Engineer: How does a small helical protein cover hydrophobic side chains while also satisfying the polar groups beside them? That is the problem at this site on a haloacid dehalogenase from Candidatus Paceibacterota.

The target sequence is: MQKLLISDFSQVLLFPKTISYSGSLNKLYNQVVAEKQNFEDFYILNEPLLTELQKLEVEKVIFTTGTVQNAPEIRSKVQAVFKKIFTVPMIGIQKTNSEAYTRICEELNTDPANALFIDDTQANVSAAQQAGLQAVVYENNAQILSAIESWIRNDT

The starting minibinder, 66 residues long, is: SWMLDSLGDYFSPYKEKKDLIEAIKKHIEKVKSQLKELREQNDELADDWENYLKFAEEFLKIKESE

Modelled complex:
């Protein structure tokens, strides 16, 4: 029985360095590139979480709206852990629509009951739950790793 | 790039070049239509669609040249 982890990117795996920044990380990236600024001055990659996720023997994919995970400064570190990117424009279905999650599971030949979705936004988590996935709101690394480990063990 | 690899996987069911090119062109037309609606609504996600569209158009160019 194949398990699938689907993770959001923004505010789970990549954070703005300025904590009060609440805008799109993709829009911020366009500014960073246009003004020839250093990526590391604006972002913090969640390397501790990536390191722990890499140890897990489950298929892992990203589902996000933007494309900043493709940035050369971080791409190799993220790609070491996650196999594929799905984006909202690619599949044409919003993250608040439960059909997005069934579509990703279909593309990966995975039963929704064997998938876990993590995202910092409750509305997206609720949509995944409506599709039959397990889903958890990301709050911090310790909390999310505990939830993922319970899911792997099938501790319901 | 990783985004181009993911597009390759997504379009992998199309085995013949002519069918693949047609599918990518139809997809790009749909993305352009959605981007137009987002801009008309002043939706902040328009930048995300615009950046994706650049990858989709690059993907088309690559497949047309093969």
């Amino acid at each position: 029985m194949q398990k699938l982890l689907i993770s959001d990117f923004s505010q789970v795996l990549l954070f703005p360095k300025t904590i009060s920044y609440s805008g799109s990380l993709n829009k911020l990236y366009n500014q960073v590139v246009a003004e020839k600024q250093n990526f590391e001055d604006f972002y913090i990659l969640n390397e501790p979480l990536l390191t722990e996720l890499q140890k897990l023997e489950v298929e892992k994919v990203i589902f996000t709206t933007g494309t900043v995970q493709n940035a050369p400064e971080i791409r190799s570190k993220v790609q070491a852990v996650f196999k594929k990117i799905f984006t909202v424009p690619m599949i044409g279905i919003q993250k608040t629509n439960s059909e997005a999650y069934t579509r990703i599971c279909e593309e990966l030949n995975t039963d929704p009951a064997n998938a876990l979705f993590i995202d910092d936004t409750q509305a997206n988590v609720s949509a995944a739950q409506q599709a039959g996935l397990q889903a958890v709101v990301y709050e911090n690394n310790a909390q999310i790793l505990s939830a993922i480990e319970s899911w792997i063990r099938n501790d319901t | 790039s990783w985004m181009l690899d993911s597009l390759g996987d997504y379009f992998s069911p199309y085995k013949e070049k002519k069918d693949l090119i047609e599918a990518i062109k139809k997809h790009i037309e749909k993305v352009k239509s959605q981007l137009k609606e987002l801009r008309e609504q002043n939706d902040e996600l328009a930048d995300d669609w615009e950046n994706y569209l650049k990858f989709a158009e690059e993907f088309l160019k690559i497949k047309e040249s093969e």

Analyst: All structures and binding outcomes here come from computation rather than measurement. The binder meets the target mainly through helices 1 and 3. Its W2 lies among target residues including I62, V78, F82 and I85, while its Y10, H27, W49 and Y52 cover the target's stretch from V88 to I91. Each variant is compared with the template, meaning the best design so far.

Engineer: Binder D48, in helix 3, rests against target N26, T65 and G66. Does the swap D48H make a weaker binder?

Analyst: Yes, it is predicted to be much weaker. Histidine keeps the same neighbours, so the contacts don't explain the drop. Its bulk or the missing negative charge may be responsible.

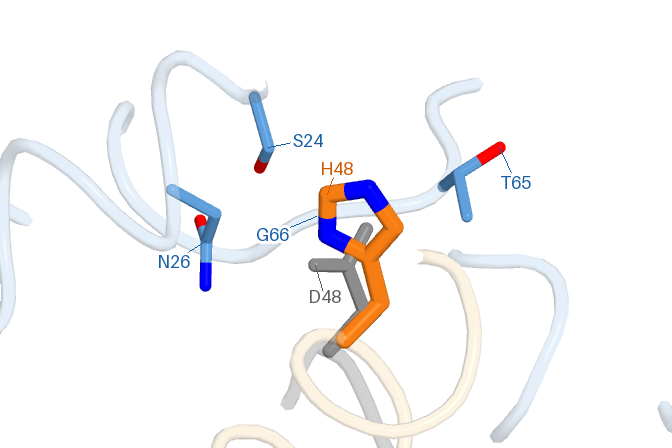
D48H, with the old side chain gray, the new one orange, and target S24, N26, T65 and G66 blue. The close-ups each come from a single predicted structure, whose polar contacts are dashed; a bond that most other predictions lack is treated as absent in the text.

Engineer: Binder N51, a turn further along, hydrogen-bonds to target N30. Your verdict on N51Q: tighter, looser or the same?

Analyst: Far looser, as modelled. Glutamine only grazes target N30 and T67, and binder D48 loses its contact with target N26. The extra methylene probably carries the amide out of bonding position.

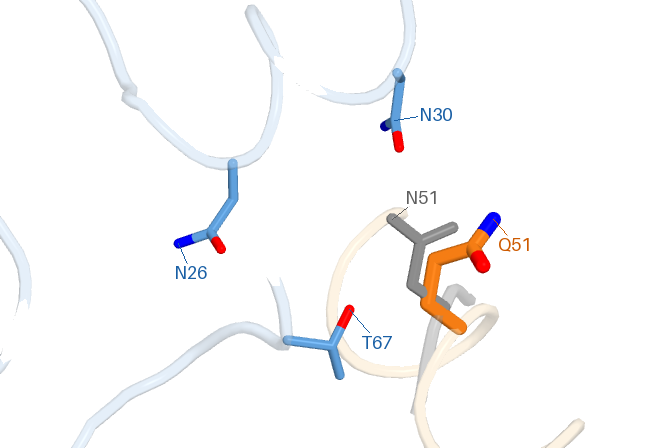
N51Q beside target N26, N30 and T67.

Engineer: Binder F55, also in helix 3, lies against target T67 and N70. What does F55K do to binding?

Analyst: It sharply weakens predicted binding. No reliable placement emerges, so there are no new contacts to interpret. A flexible, charged lysine is plausibly a poor substitute for a flat nonpolar ring.

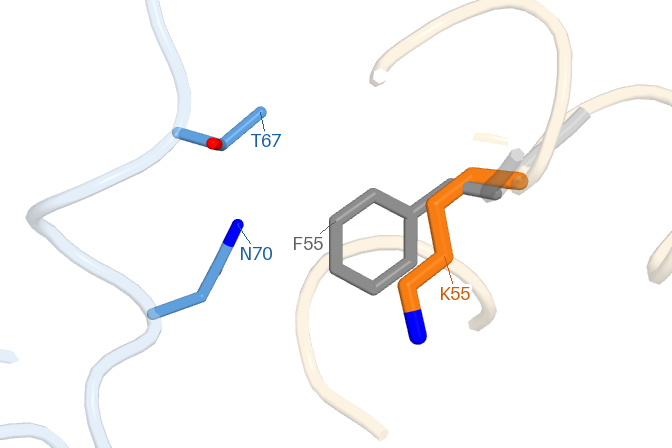
F55K with target T67 and N70.

Engineer: Back to binder D48, against target N26, T65 and G66. Is the D48E variant weaker?

Analyst: Yes, weaker in the prediction. Glutamate touches target N26 and T65 but loses G66. Since the charge is preserved, side-chain length seems to matter.

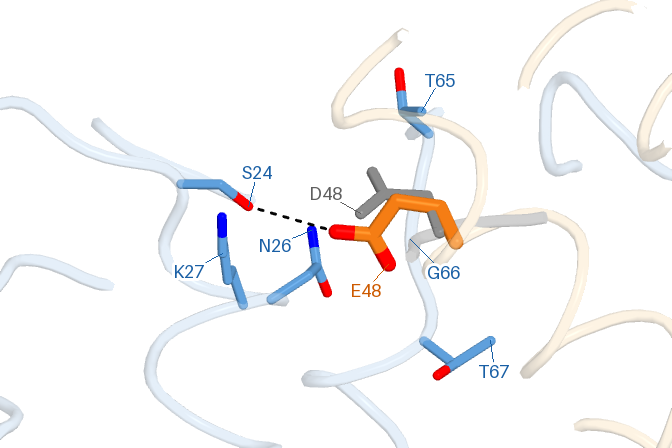
D48E among target S24, N26, K27, T65, G66 and T67.

Engineer: N51L puts a nonpolar side chain where the binder hydrogen-bonds to target N30. Tighter, looser or unchanged?

Analyst: Computed binding is much looser. Leucine cannot make that bond and merely brushes target N30 and T67. Binder D48 also leaves target N26, and binder W2 loses its hydrogen bond to the backbone of target K83. Roughly matching asparagine's size apparently isn't enough.

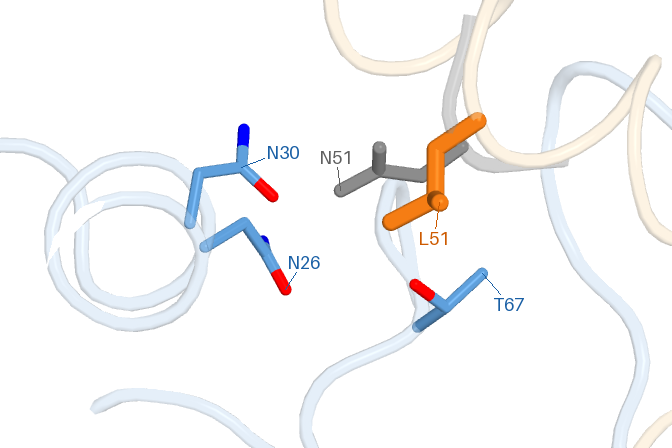
N51L near target N26, N30 and T67.

Engineer: What does D48N do, neutralizing the binder's aspartate beside target N26, T65 and G66?

Analyst: It weakens modelled binding. Asparagine stays against target T65 and G66 but gives up N26. Its shape is nearly that of aspartate, which suggests the carboxylate itself contributes.

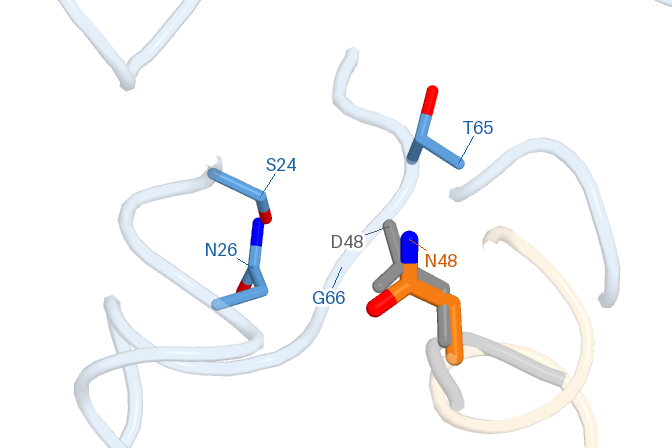
D48N with target S24, N26, T65 and G66.

Engineer: Next door in helix 3, binder D47 only skims target N26, K27 and N30. Does D47E weaken the binder?

Analyst: Yes, it is expected to, even though the longer glutamate settles against target K27. The contacts offer no clear reason, and they show that gaining a neighbour need not improve a design.

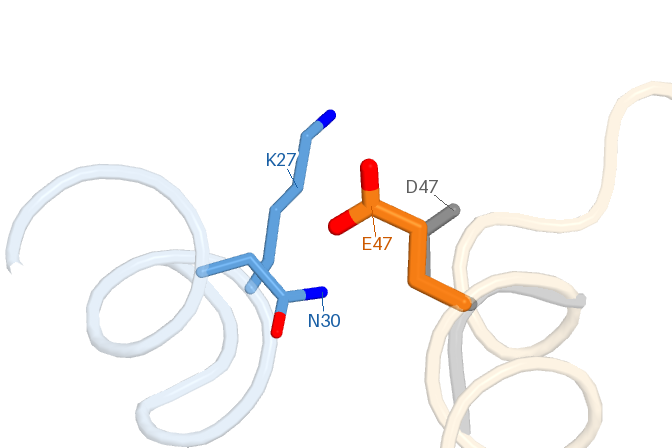
D47E beside target K27 and N30.

Engineer: And the verdict on D48Q, at the binder position facing target N26, T65 and G66: tighter, looser or the same?

Analyst: Much looser, by prediction. Glutamine keeps target N26 and T65 but not G66. Changing length or charge alone hurts, and changing both, as glutamine and histidine do, hurts more. I infer that this spot prefers a short acid.

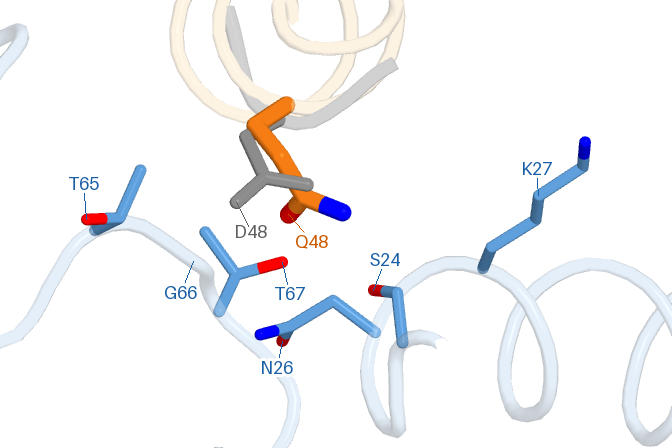
D48Q among target S24, N26, K27, T65, G66 and T67.

Engineer: N51H replaces the binder amide that bonds to target N30 with a polar ring. What happens to binding?

Analyst: It falls steeply in the model. Histidine still hydrogen-bonds to target N30, yet binder D48 loses target N26, as it does with glutamine or leucine here. Asparagine may be supplying both the bond and a shape that lets its neighbours seat properly.

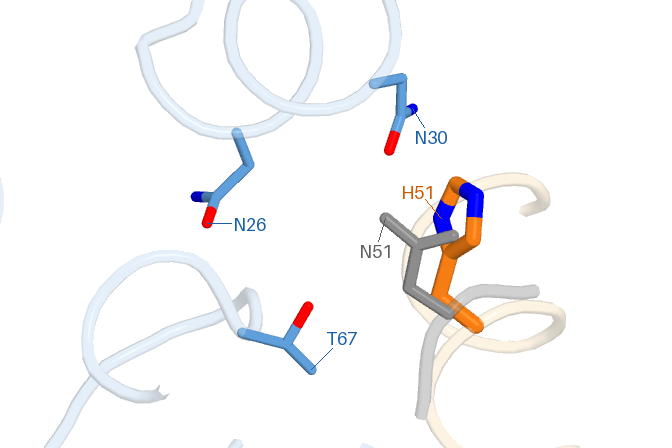
N51H with target N26, N30 and T67.

Engineer: In helix 1, binder S6 touches target I85 and hydrogen-bonds to its backbone. Is S6Y a weaker binder?

Analyst: Yes, far weaker as computed. Tyrosine touches target I85 without the bond. Binder L7 loses target M90, and binder Y10 loses target I91 and E107, so the large ring probably props this part of the helix away.

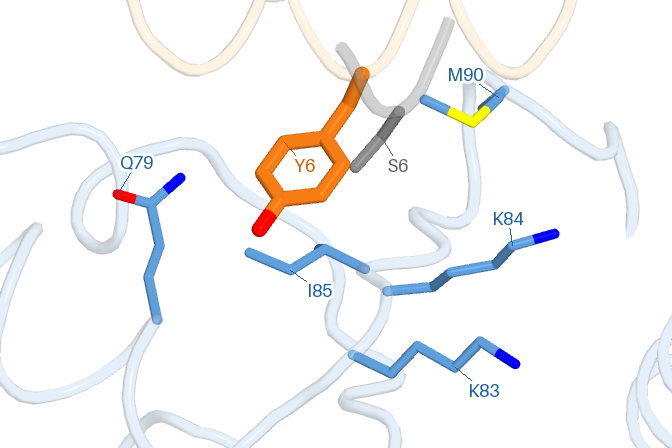
S6Y near target Q79, K83, K84, I85 and M90.

Engineer: Binder M3, in the same helix, nestles among target T67, N70, I85 and T87, with its backbone bonded to N70. Is M3N tighter, looser or the same?

Analyst: The prediction is far looser. Asparagine hydrogen-bonds to target N70, but methionine's packing disappears, and binder W2 loses its bonds to target N70 and K83. A short polar side chain likely leaves this space underfilled.

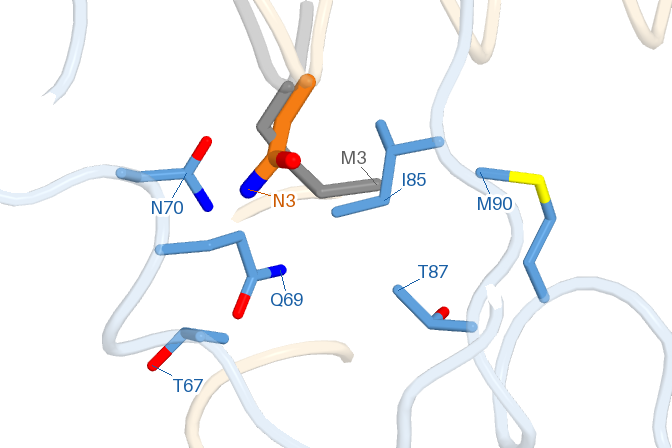
M3N among target T67, Q69, N70, I85, T87 and M90.

Engineer: Binder E50, in helix 3, has no consistent contact with the target. What does E50A do?

Analyst: It strengthens predicted binding, and this variant becomes the template. Alanine has no lasting contact either, but binder E44 now meets target G23, and binder D48 hydrogen-bonds to the backbone of target G66. The effect looks indirect: alanine favors helices, and removing a charge may ease repulsion in this acidic stretch.

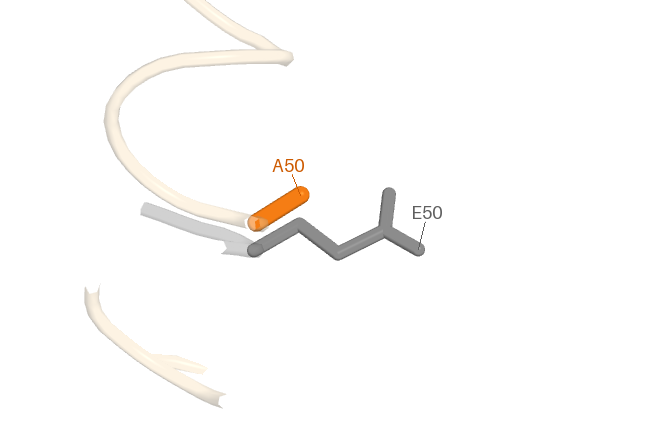
E50A, with no target residue near enough to be drawn.

Engineer: In this template, binder W2 in helix 1 touches target I62, Q69, R75, V78, Q79 and F82 through I85, and hydrogen-bonds to N70 and the K83 backbone. Does W2L weaken binding?

Analyst: Yes, modelled binding is weaker. Leucine reaches only target Q79 and I85. Binder M3 loses target I85, and binder E44 loses target G23 and S24. Leucine is hydrophobic, but seems too small to span the surface that tryptophan covers.

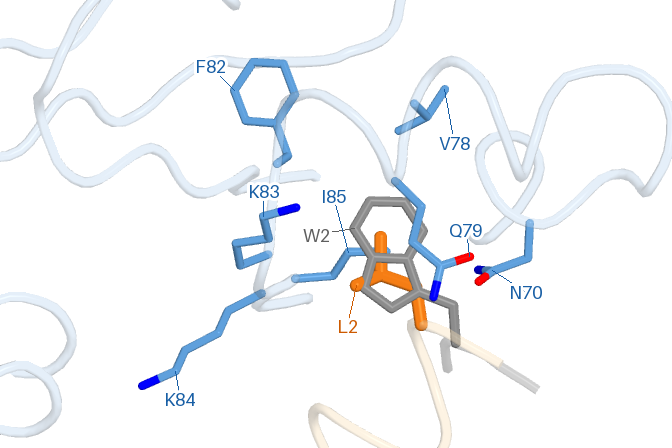
W2L with target N70, V78, Q79, F82, K83, K84 and I85.

Engineer: With E50A in place, binder N51 still bonds to target N30. Is N51Q now tighter, looser or the same?

Analyst: Far looser again in the prediction. Glutamine hardly reaches target N30 and T67, binder W2 loses target K83, and binder D9 loses a salt bridge to target K84. The longer amide still appears to fit poorly.

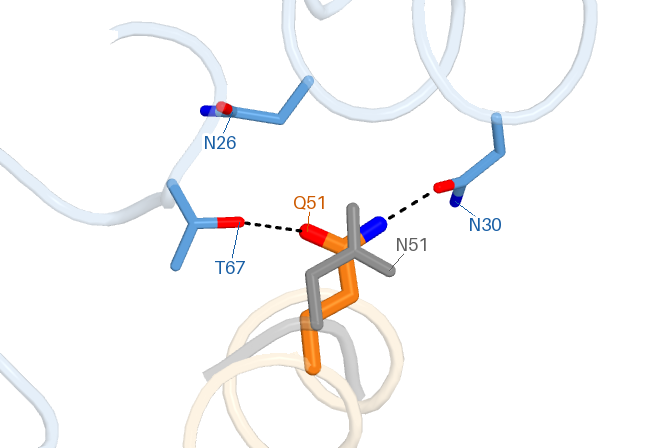
N51Q on the E50A template, near target N26, N30 and T67.

Engineer: S6A removes the binder hydroxyl at the position that touches target I85 and bonds to its backbone. What does that do?

Analyst: It strengthens computed binding, so S6A joins E50A in the template. Alanine only lightly touches target I85 and M90. Binder M3 gains target T67 but loses T87, and binder W2 loses target K83. Those contacts don't explain the gain. Considering tyrosine too, a small, helix-favoring residue may matter more here than the hydrogen bond.

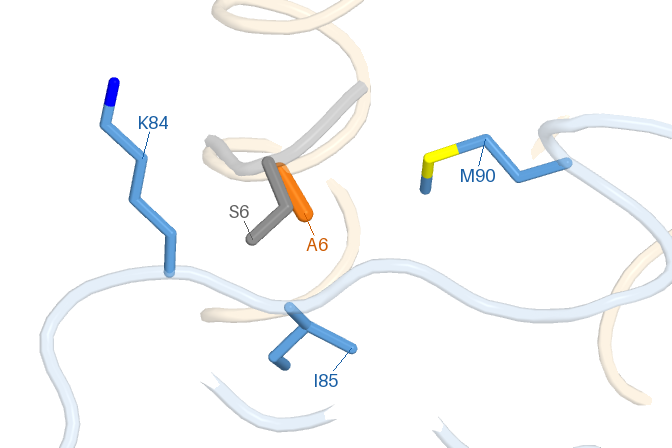
S6A beside target K84, I85 and M90.

Engineer: F55L keeps a hydrophobic side chain where the binder's ring covers target T67 and N70. Is that variant weaker?

Analyst: Yes, it is predicted to be much weaker. Leucine just grazes target T67. Binder W2 also loses target I62 and F82, and binder M3 loses target T67. With lysine faring badly too, the broad ring seems important, perhaps partly as support for helix 1.

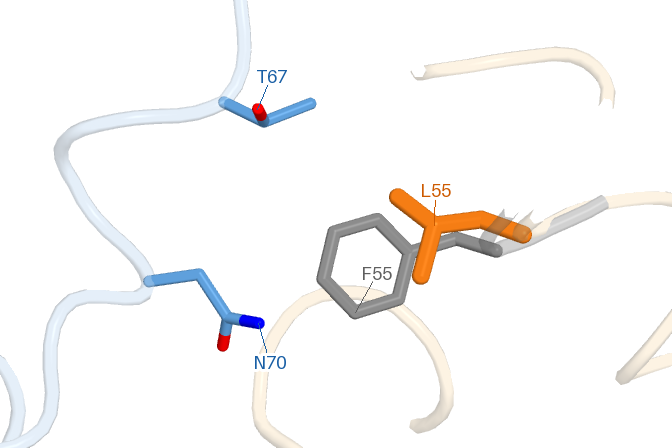
F55L with target T67 and N70.

Engineer: The template with both alanines retains the bond from binder N51 to target N30. Your verdict on N51Q here: tighter, looser or the same?

Analyst: Much looser, the model says. Glutamine again only skims target N30 and T67. Binder D47 gains a salt bridge to target K27 but loses N26, and binder Y10 loses target I91, among other shifts. The same outcome on each template suggests a local need for asparagine's geometry.

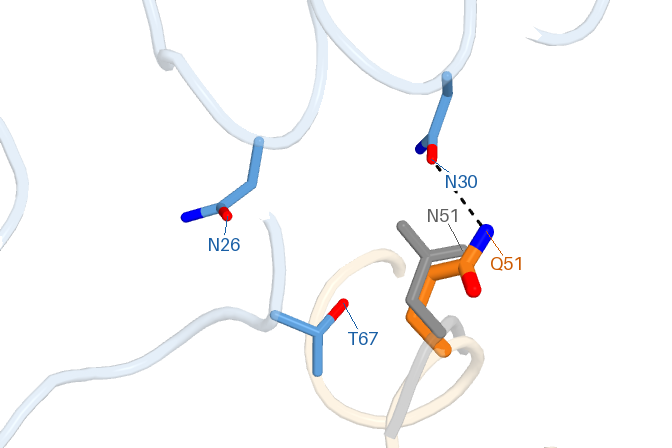
N51Q on the S6A+E50A template, near target N26, N30 and T67.

Engineer: Binder Q34, in helix 2, makes no persistent target contact. What does Q34R do to binding?

Analyst: Nothing notable; predicted binding holds steady, and the template stays as it is. Arginine brushes target Q94. Among other changes, binder D47 gains a hydrogen bond to target N30 while binder D48 loses one to target T65. The position is probably too peripheral to matter much.

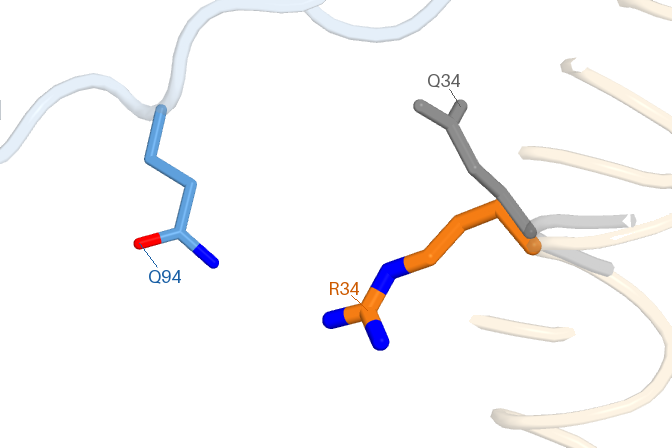
Q34R near target Q94.

Engineer: Which design is best overall?

Analyst: S6A+E50A, which is predicted to bind far better than the start and has a confidently modelled interface.

Its sequence is: SWMLDALGDYFSPYKEKKDLIEAIKKHIEKVKSQLKELREQNDELADDWANYLKFAEEFLKIKESE

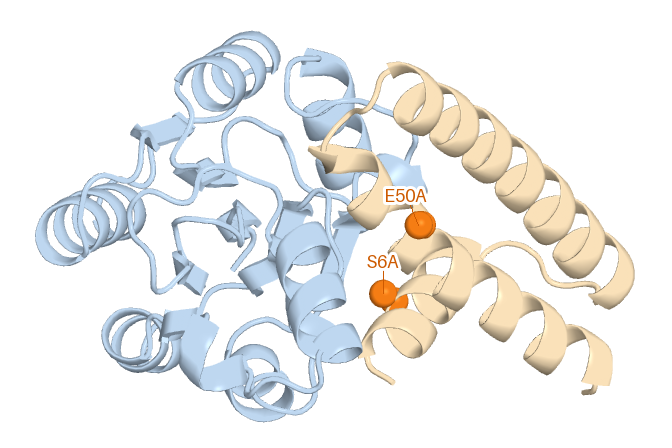
The whole final complex, with the target pale blue, the binder pale orange, and the S6A and E50A side chains as orange spheres.

Engineer: So what does this target want from a binder?

Analyst: The predictions favor large nonpolar side chains at binder W2, against target I62, V78, F82 and I85, and at binder M3 and F55, around target T67 and N70. Binder Y10, H27, W49 and Y52 cover target V88 to I91, though no swap tests them.

On the polar side, they favor a short acid at binder 48, hydrogen-bonding to target S24, T65 and G66, and asparagine at binder 51, facing target N30. Binder E44, also untested, adds a salt bridge to target K27. Alanine suits binder positions 6 and 50, possibly by steadying the helices.

In the binder, the predictions argue against bulk at 6, a short polar residue at 3, longer side chains at 47, 48 or 51, losing the charge at 48, and trading the rings at 2 or 55 for leucine.